The binder covers a face of the target built from threonine-rich strands, with a short helical stretch and several loops alongside. The target is a DUF4402 domain-containing protein from a marine sediment metagenome, and the binder is a nanobody. All structures and effects on binding described here come from computation, with no experimental measurement.

Target sequence: MSDKRELGERPSFPVASTAFAQLSFPNGATGATLIDTATLNINGVIEQIEIEISTFTDGAKTMTINIASAQNANLFNEGSLADATTHLKQALSFKNSADADFNPALVDGALTLTGTISGDPGASGGTVDVTIFYR

Starting nanobody: QVQLQESGGGLVQAGGSLRLSCAASGTISNILAYGWYRQAPGKEREFVAAILWTGDTNYADSVKGRFTISRDNAKNTVYLQMNSLKPEDTAVYYCAVIRLDLEKHGPVTYWGQGTQVTVSS

Backbone model:
């Protein structure tokens, strides 16, 4: 007899908040247009990051997403993210180089989101929708 | 402020090679990309090559296979190795640096003064 514990959906009290930004990359992107940035304002602890990347005409191109504060240039940094995919990153999925580096980030203020595409996405261009879940 | 100093331009015969260098100094934190652009007389400035902070490189179609961009992180210097040069490559070559300026909430591009490359037939 297997011991199944149903972990129901955890109550979210208080309810998680979201912050959203879209980055855009044009057909023919080169130089500066390989990079786009946005500002996000967060007051709380980041629990999850959702990165939805559009389908590129050149599907070999990949996305790097960085999130920085004034105090920490690498709150989040993930490369080689494929197009046509929703990438879900949970607090436990942040990189751990020493236990302190991967504690959920407490943020009070502006974050800078930077997207860098590896090269020209092709005729359709590209978009990246970033949603940060925090409480 | 970022200051850029280009070097390595000059006169070369078609089929020859040159290596351009660009040393960056000043506020060099948060660099997102180094780039090379060129402007021939009577033409608009055009993209040549970039190396992103991720290590990815990108080239204009007209130079693919002939030009190679690289960087030396210890010297904050970017290079453009130009092989199999053609008269059409004659231009002033400009170094560019894209830096994330957190106070201005976005990328800022800094330009060098340019170095002349002349390819004779």

Numbering is sequential along each chain, without an antibody scheme. Edits are always to the binder, and each design is built on and compared with the incumbent, the best design so far.

## Design 1

The binder bearing Asn58Asp + Leu100Met is predicted to stick far worse than the starting nanobody. Asn58 in CDR2 rests on target Leu34 and hydrogen-bonds to the backbone of target Ser118, while Leu100 in CDR3 meets target Thr112. Aspartate adds a charge and cannot donate a hydrogen bond, but the variant has no reliable pose to show whether this matters.

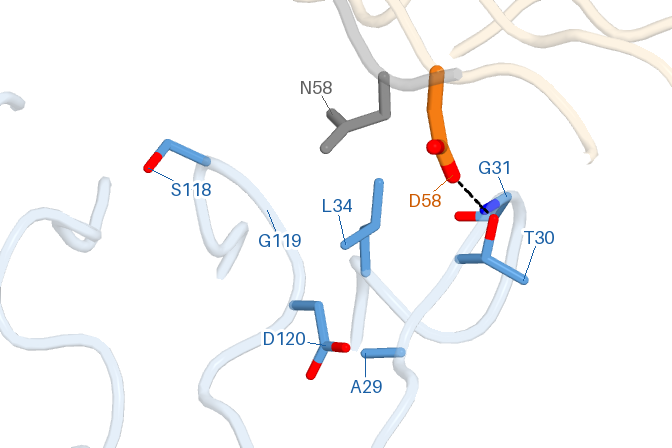
Asn58Asp near target Thr30, Leu34 and Ser118, with the old side chain gray, the new one orange and target residues blue. The close-ups each come from a single predicted structure, whose polar contacts are dashed; the text counts only contacts that most of the models share.

## Design 2

The Asn58Asp + Ile98Thr + Leu102Phe variant is expected to lose much of its affinity. In CDR3, Ile98 lies against target Ala32 and Ile35, and Leu102 against target Thr112. Threonine offers less nonpolar surface and phenylalanine needs more room. The pose is uncertain, so neither effect can be separated from that of Asp58.

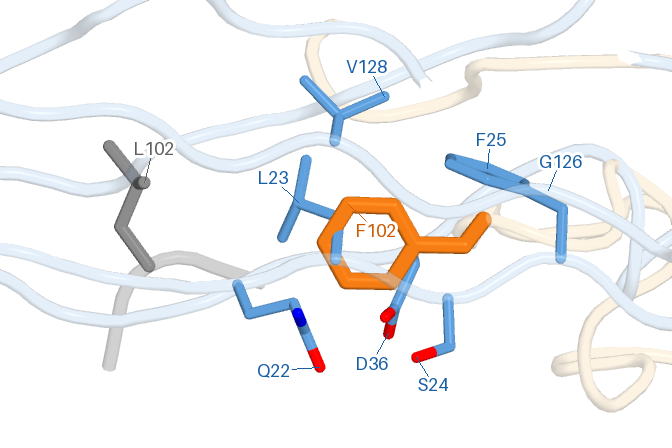
Leu102Phe, overlaid on the earlier design's pose, with target Gln22, Phe25 and Asp36.

## Design 3

Thr57Lys + Pro107Asn may render the binder more potent in the model, and this design becomes the incumbent. CDR2 position 57 makes no lasting target contact with either side chain. In CDR3, Pro107 sits on target Thr37, whereas asparagine only grazes target Ile35 and Thr37. The binder's Trp53 also leaves target Asn77. These contacts do not explain the gain.

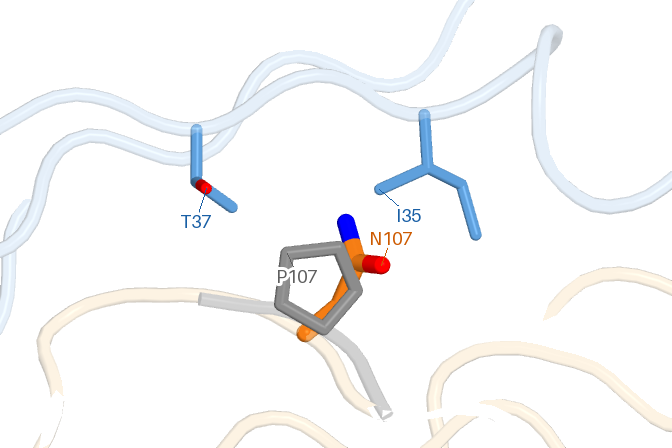
Pro107Asn beside target Ile35 and Thr37.

## Design 4

The binder bearing Asn58Asp + Ile98Val + His105Arg is predicted to stick far worse than the incumbent. Besides the change at 58, valine trims the side chain facing target Ala32 and Ile35. Arginine, long and charged, replaces a CDR3 histidine that hydrogen-bonds to target Thr112. No dependable pose emerges to single out a cause.

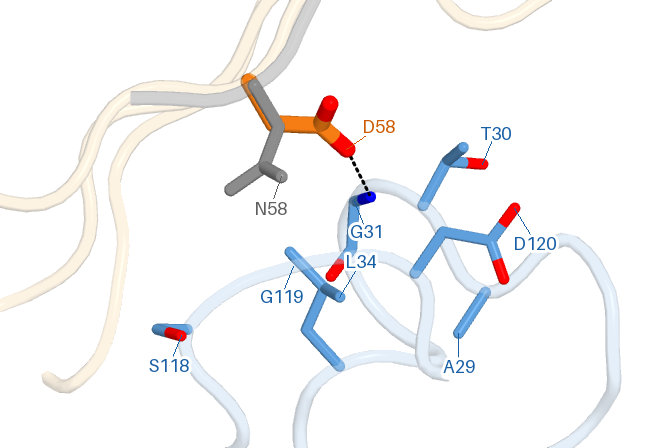
Asn58Asp with target Thr30, Gly31, Leu34 and Ser118.

## Design 5

The Ala50Leu + Leu52Asp + Asp56Gln + Gly106Asp variant suffers a large predicted loss of affinity. In CDR2, Leu52 covers target Leu34 and Thr116, and Asp56 meets target Ser118. The small Ala50 and Gly106 skim target Gly31 and Thr37, respectively. Putting a charge where leucine met leucine is plausibly costly, though the new pose is unresolved.

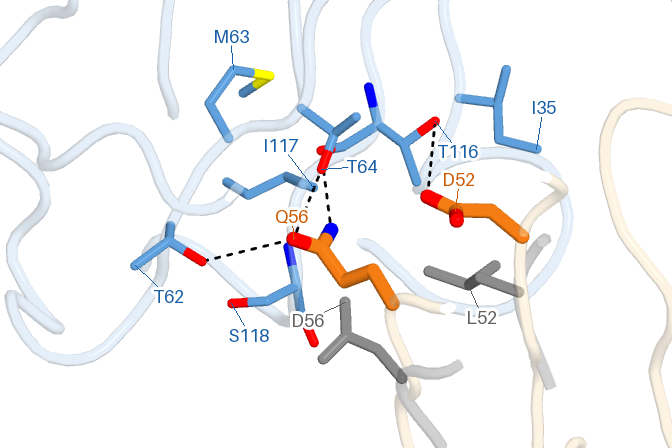
Leu52Asp and Asp56Gln near target Thr64, Thr116 and Ser118.

## Design 6

Asn58Asp + Asn107Pro may render the binder less potent than the incumbent, according to the model. Asp58 stays on target Leu34 but trades the Ser118 backbone bond for hydrogen bonds to target Thr30 and the Gly31 backbone. Pro107 settles back onto target Thr37, while the binder's Leu102 loses target Thr112. That loss may contribute, but the contacts give no clear explanation: new hydrogen bonds alone do not ensure a better design.

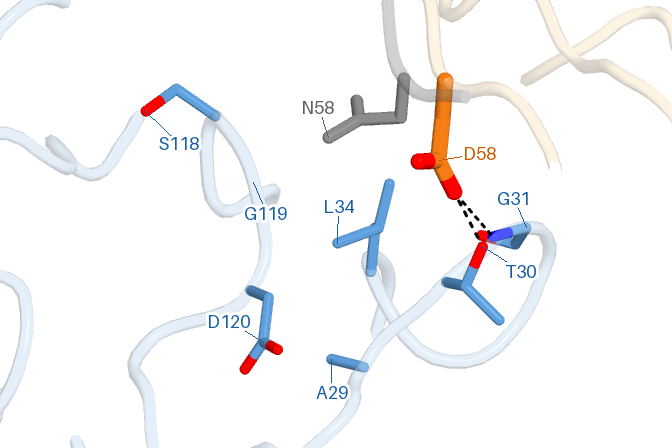
Asn58Asp among target Thr30, Gly31, Leu34 and Ser118.

## Design 7

The binder bearing Asn58Gly + Ile98Leu + Gly106Glu is expected to stick far less well than the incumbent. Glycine removes the side chain that meets target Leu34 and Ser118, leucine shifts the branch point facing target Ala32 and Ile35, and glutamate brings charge near target Thr37. With no trustworthy pose, any of these could be responsible.

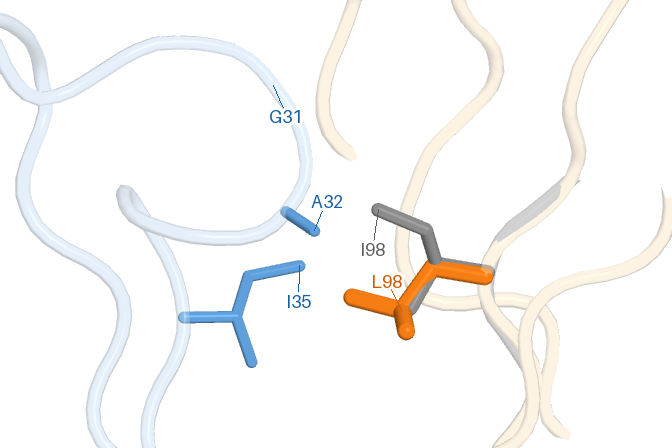
Ile98Leu, superimposed on the earlier design's pose, by target Gly31, Ala32 and Ile35.

## Design 8

The Ala33Leu + Trp53His + Asn107Pro variant is predicted to gain affinity and becomes the incumbent, retaining Lys57. In CDR1, Ala33 only brushes target Ile35, whereas leucine reaches both Gly31 and Ile35, plausibly filling a nonpolar gap. His53 in CDR2 gives up tryptophan's contact with target Thr64, but keeps the hydrogen bond to target Thr116 and now nestles against it. Pro107 returns to target Thr37.

Unedited binder residues adjust too. Asn58 moves its hydrogen bond from the target's Ser118 backbone to the Gly31 backbone and touches Thr30. Ile98 releases target Ile35, and Leu102 shifts from target Thr112 to Ala73. The credit belongs to the edits as a group.

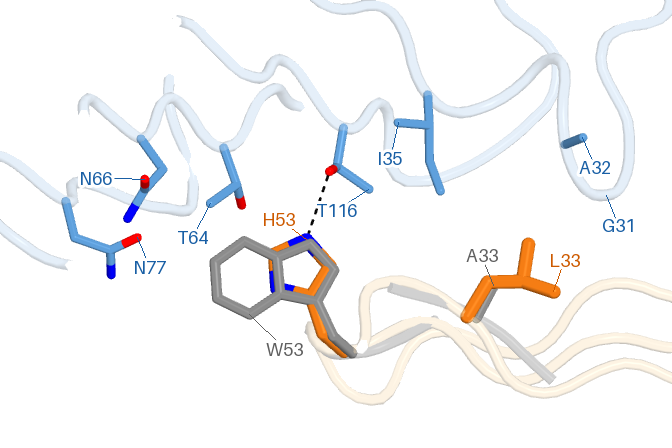
Trp53His and Ala33Leu with target Gly31, Ile35, Thr64 and Thr116.

## Design 9

Asn30Phe + Leu32Ile + Leu52Val + Asp56Ser may render the binder far less potent, as modelled. Leu32 in CDR1 rests on target Ile35 and Thr114, and Leu52 on target Leu34 and Thr116. Their replacements remain nonpolar but branch closer to the backbone, which may spoil the fit. The binder also changes at Asn30, grazing target Ala73, and Asp56, on target Ser118. The pose is too uncertain to apportion the loss.

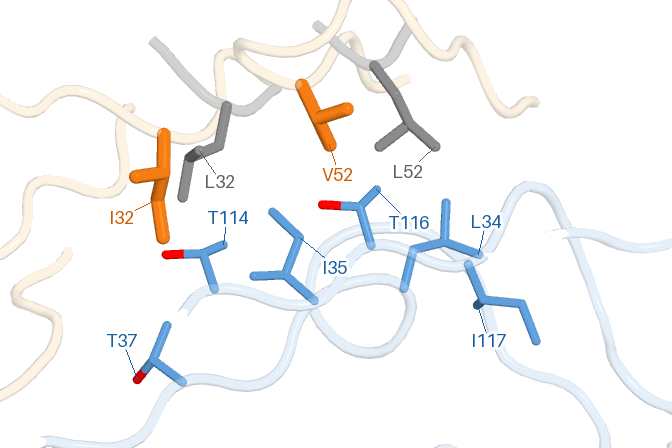
Leu52Val and Leu32Ile near target Leu34, Ile35, Thr114 and Thr116.

## Design 10

The binder bearing Leu32Asn + Asp56Phe + His105Ser + Gly106Tyr is predicted to stick far worse than the incumbent. Asparagine puts a polar amide where leucine covers target Ile35. Rings replace Asp56, at target Ser118, and Gly106, near target Thr37 and Thr112, while serine shortens a lightly engaged histidine. Lost packing and crowding are both possible, but no convincing pose confirms either.

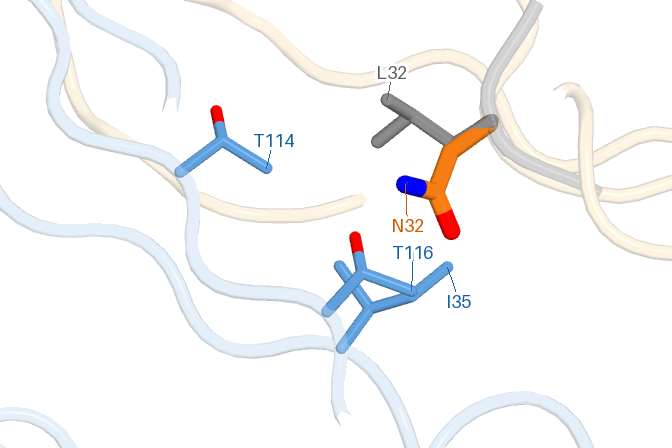
Leu32Asn, placed on the earlier design's pose, with target Ile35, Thr114 and Thr116.

## Design 11

The Leu33Phe + Asp56Asn + Asn58Tyr variant is computed to lose affinity sharply. Leu33 fits against target Gly31 and Ile35, and Asn58 against target Thr30, Gly31 and Leu34. Aromatic rings may be too large for this stretch, and Asn56 also removes a charge beside target Ser118. The variant cannot be placed with confidence.

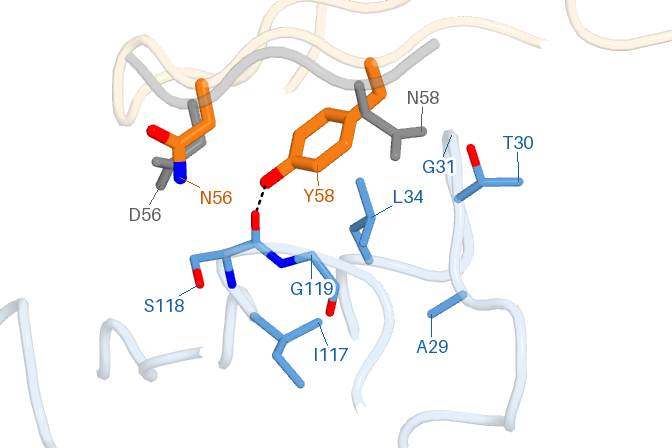
Asn58Tyr and Asp56Asn near target Thr30, Gly31, Leu34 and Ser118.

## Design 12

Leu32Gln + Leu33Gln + Leu52Phe may, by prediction, render the binder much less potent. Both CDR1 leucines that cover target Ile35 become polar, and the leucine on target Leu34 and Thr116 grows into a ring. Disruption of this nonpolar core is a reasonable inference, although the pose is undetermined.

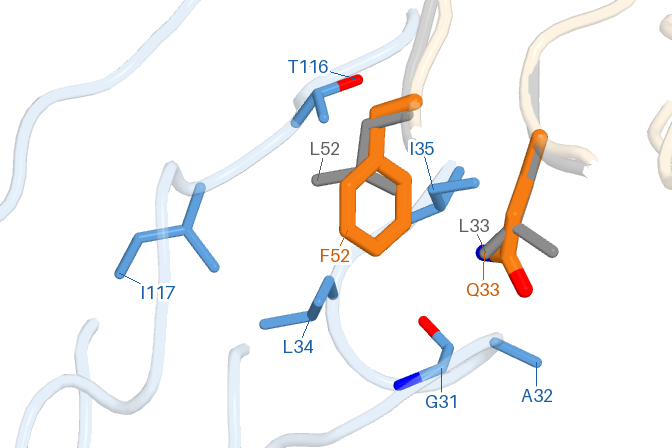
Leu52Phe and Leu33Gln, overlaid on the earlier design's pose, with target Gly31, Leu34, Ile35 and Thr116.

## Design 13

The binder bearing Ala50Met + Ile98Tyr is expected to stick far worse than the incumbent. Ala50 lies just by target Gly31, and Ile98 rests on target Ala32. Both replacements are larger and may hold the binder off these small residues, but there is no credible pose in which to check.

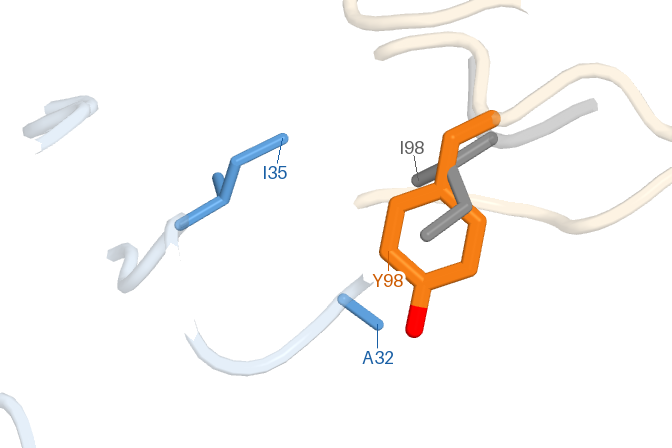
Ile98Tyr beside target Ala32 and Ile35.

## Design 14

The Asn30Lys + Leu52Lys + Asn58Asp + Ile98Tyr variant shows a large computed drop in affinity. Lysines replace a glancing contact with target Ala73 and the leucine on target Leu34 and Thr116, where no acidic partner is on offer. Asp58 adds another charge by target Leu34, and tyrosine again adds bulk at target Ala32. The binding mode is unclear, as is each edit's share.

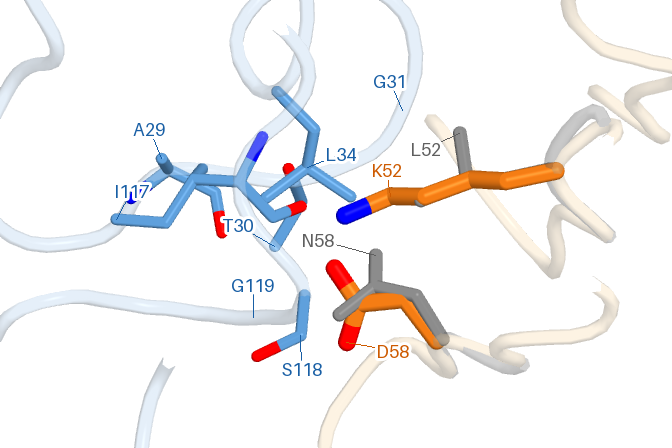
Leu52Lys and Asn58Asp, superimposed on the earlier design's pose, near target Thr30, Leu34 and Ser118.

## Design 15

Leu52Thr + Thr54His + Leu102Ala may render the binder far less potent in the model. Shorter side chains replace Leu52, on target Leu34 and Thr116, and Leu102, on target Ala68, Ala70 and Ala73. A ring replaces CDR2's compact Thr54, which meets target Thr64 and Thr116. Reduced nonpolar coverage may be the cost, though no firm pose is found.

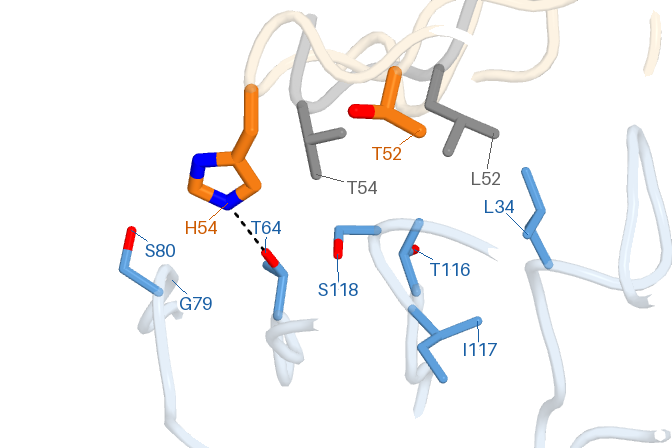
Leu52Thr and Thr54His with target Leu34, Thr64 and Thr116.

## Design 16

The binder bearing Leu32Met + Ile98Trp is predicted to stick far worse than the incumbent. Where Leu32 sits firmly on target Ile35 and Thr114, methionine only skims these and Thr116. Trp98 keeps target Ala32 and adds Ile35, but the binder's Leu52 loses target Thr116 and its Pro107 loses target Thr37. The larger ring seems to gain local contact while the pair of edits loosens the surrounding fit.

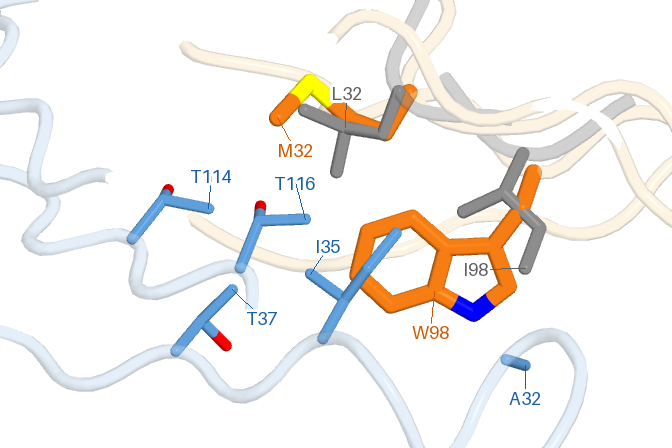
Leu32Met and Ile98Trp near target Ala32, Ile35, Thr114 and Thr116.

## Design 17

The Ile28Leu + Asn58Asp + Leu100Met + Gly106Ser variant is expected to gain affinity and becomes the incumbent. Asp58 preserves asparagine's contacts with target Thr30, Gly31 and Leu34 and adds a hydrogen bond to Thr30. Met100 extends from target Thr112 to Thr37, and the binder's His105 now meets target Ala110 and hydrogen-bonds to Thr112. Neither Leu28 in CDR1 nor Ser106 makes a steady contact.

Asp58 and Met100 are the same pair that fared so poorly in design 1, so their effect depends on the rest of the binder. Perhaps design 8 positioned residue 58 to suit aspartate, but no variant isolates this.

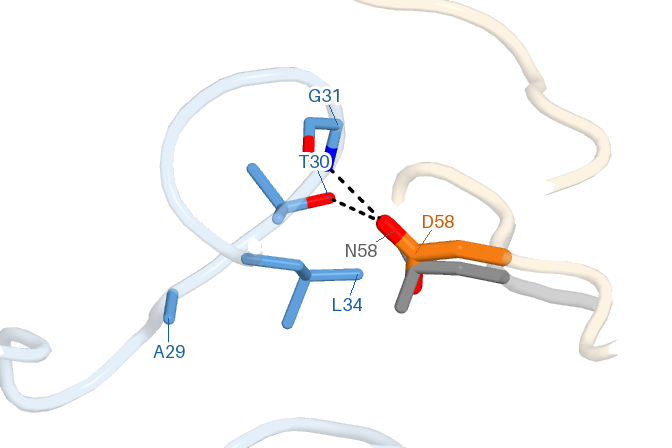
Asn58Asp beside target Thr30, Gly31 and Leu34.

## The resulting binder

Design 17 is the best overall, with a confidently modelled interface and far better predicted binding than the start. It carries Ile28Leu + Ala33Leu + Trp53His + Thr57Lys + Asn58Asp + Leu100Met + Gly106Ser, with the original proline restored at 107.

Its sequence: QVQLQESGGGLVQAGGSLRLSCAASGTLSNILLYGWYRQAPGKEREFVAAILHTGDKDYADSVKGRFTISRDNAKNTVYLQMNSLKPEDTAVYYCAVIRMDLEKHSPVTYWGQGTQVTVSS

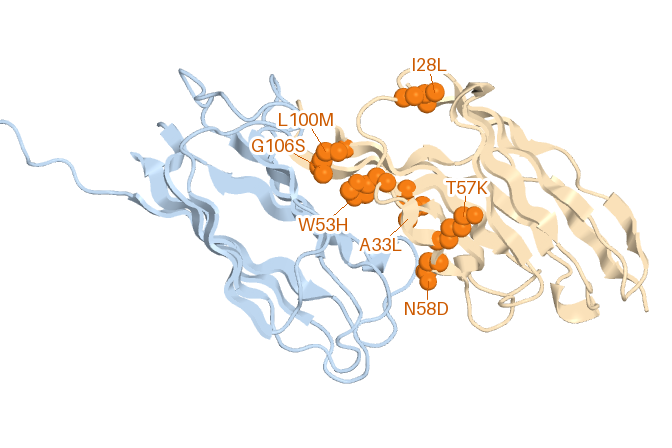
The whole final complex, with the target pale blue, the binder pale orange and side chains that differ from the start as orange spheres.

The predictions favor a core of medium-sized aliphatic side chains over the target's Gly31 to Ile35 stretch and the neighboring Thr114 and Thr116: binder Leu32, Leu33, Leu52 and Ile98. The framework's Phe47 adds cover at target Thr30 and Gly31. Every design replacing Leu32, Leu52 or Ile98 fares far worse, even with similar residues, although each also carries other edits.

Around that core, the model favors side chains matched to threonine's hydroxyl and methyl groups. Binder His53, Asp58 and His105 hydrogen-bond to target Thr116, Thr30 and Thr112, respectively, with Asp58 favored only in its final context. Binder Met100 and Pro107 cover target Thr37, Thr54 fits against target Thr64 and Thr116, and Leu102 supplies nonpolar contact with target Ala68 and Ala73.

On the same evidence from combined edits, the predictions favor keeping Ala50 small and Asp56 on target Ser118. They argue against charge or polarity at binder positions 32, 33 and 52, and against aromatic bulk at 33, 52, 58 and 98.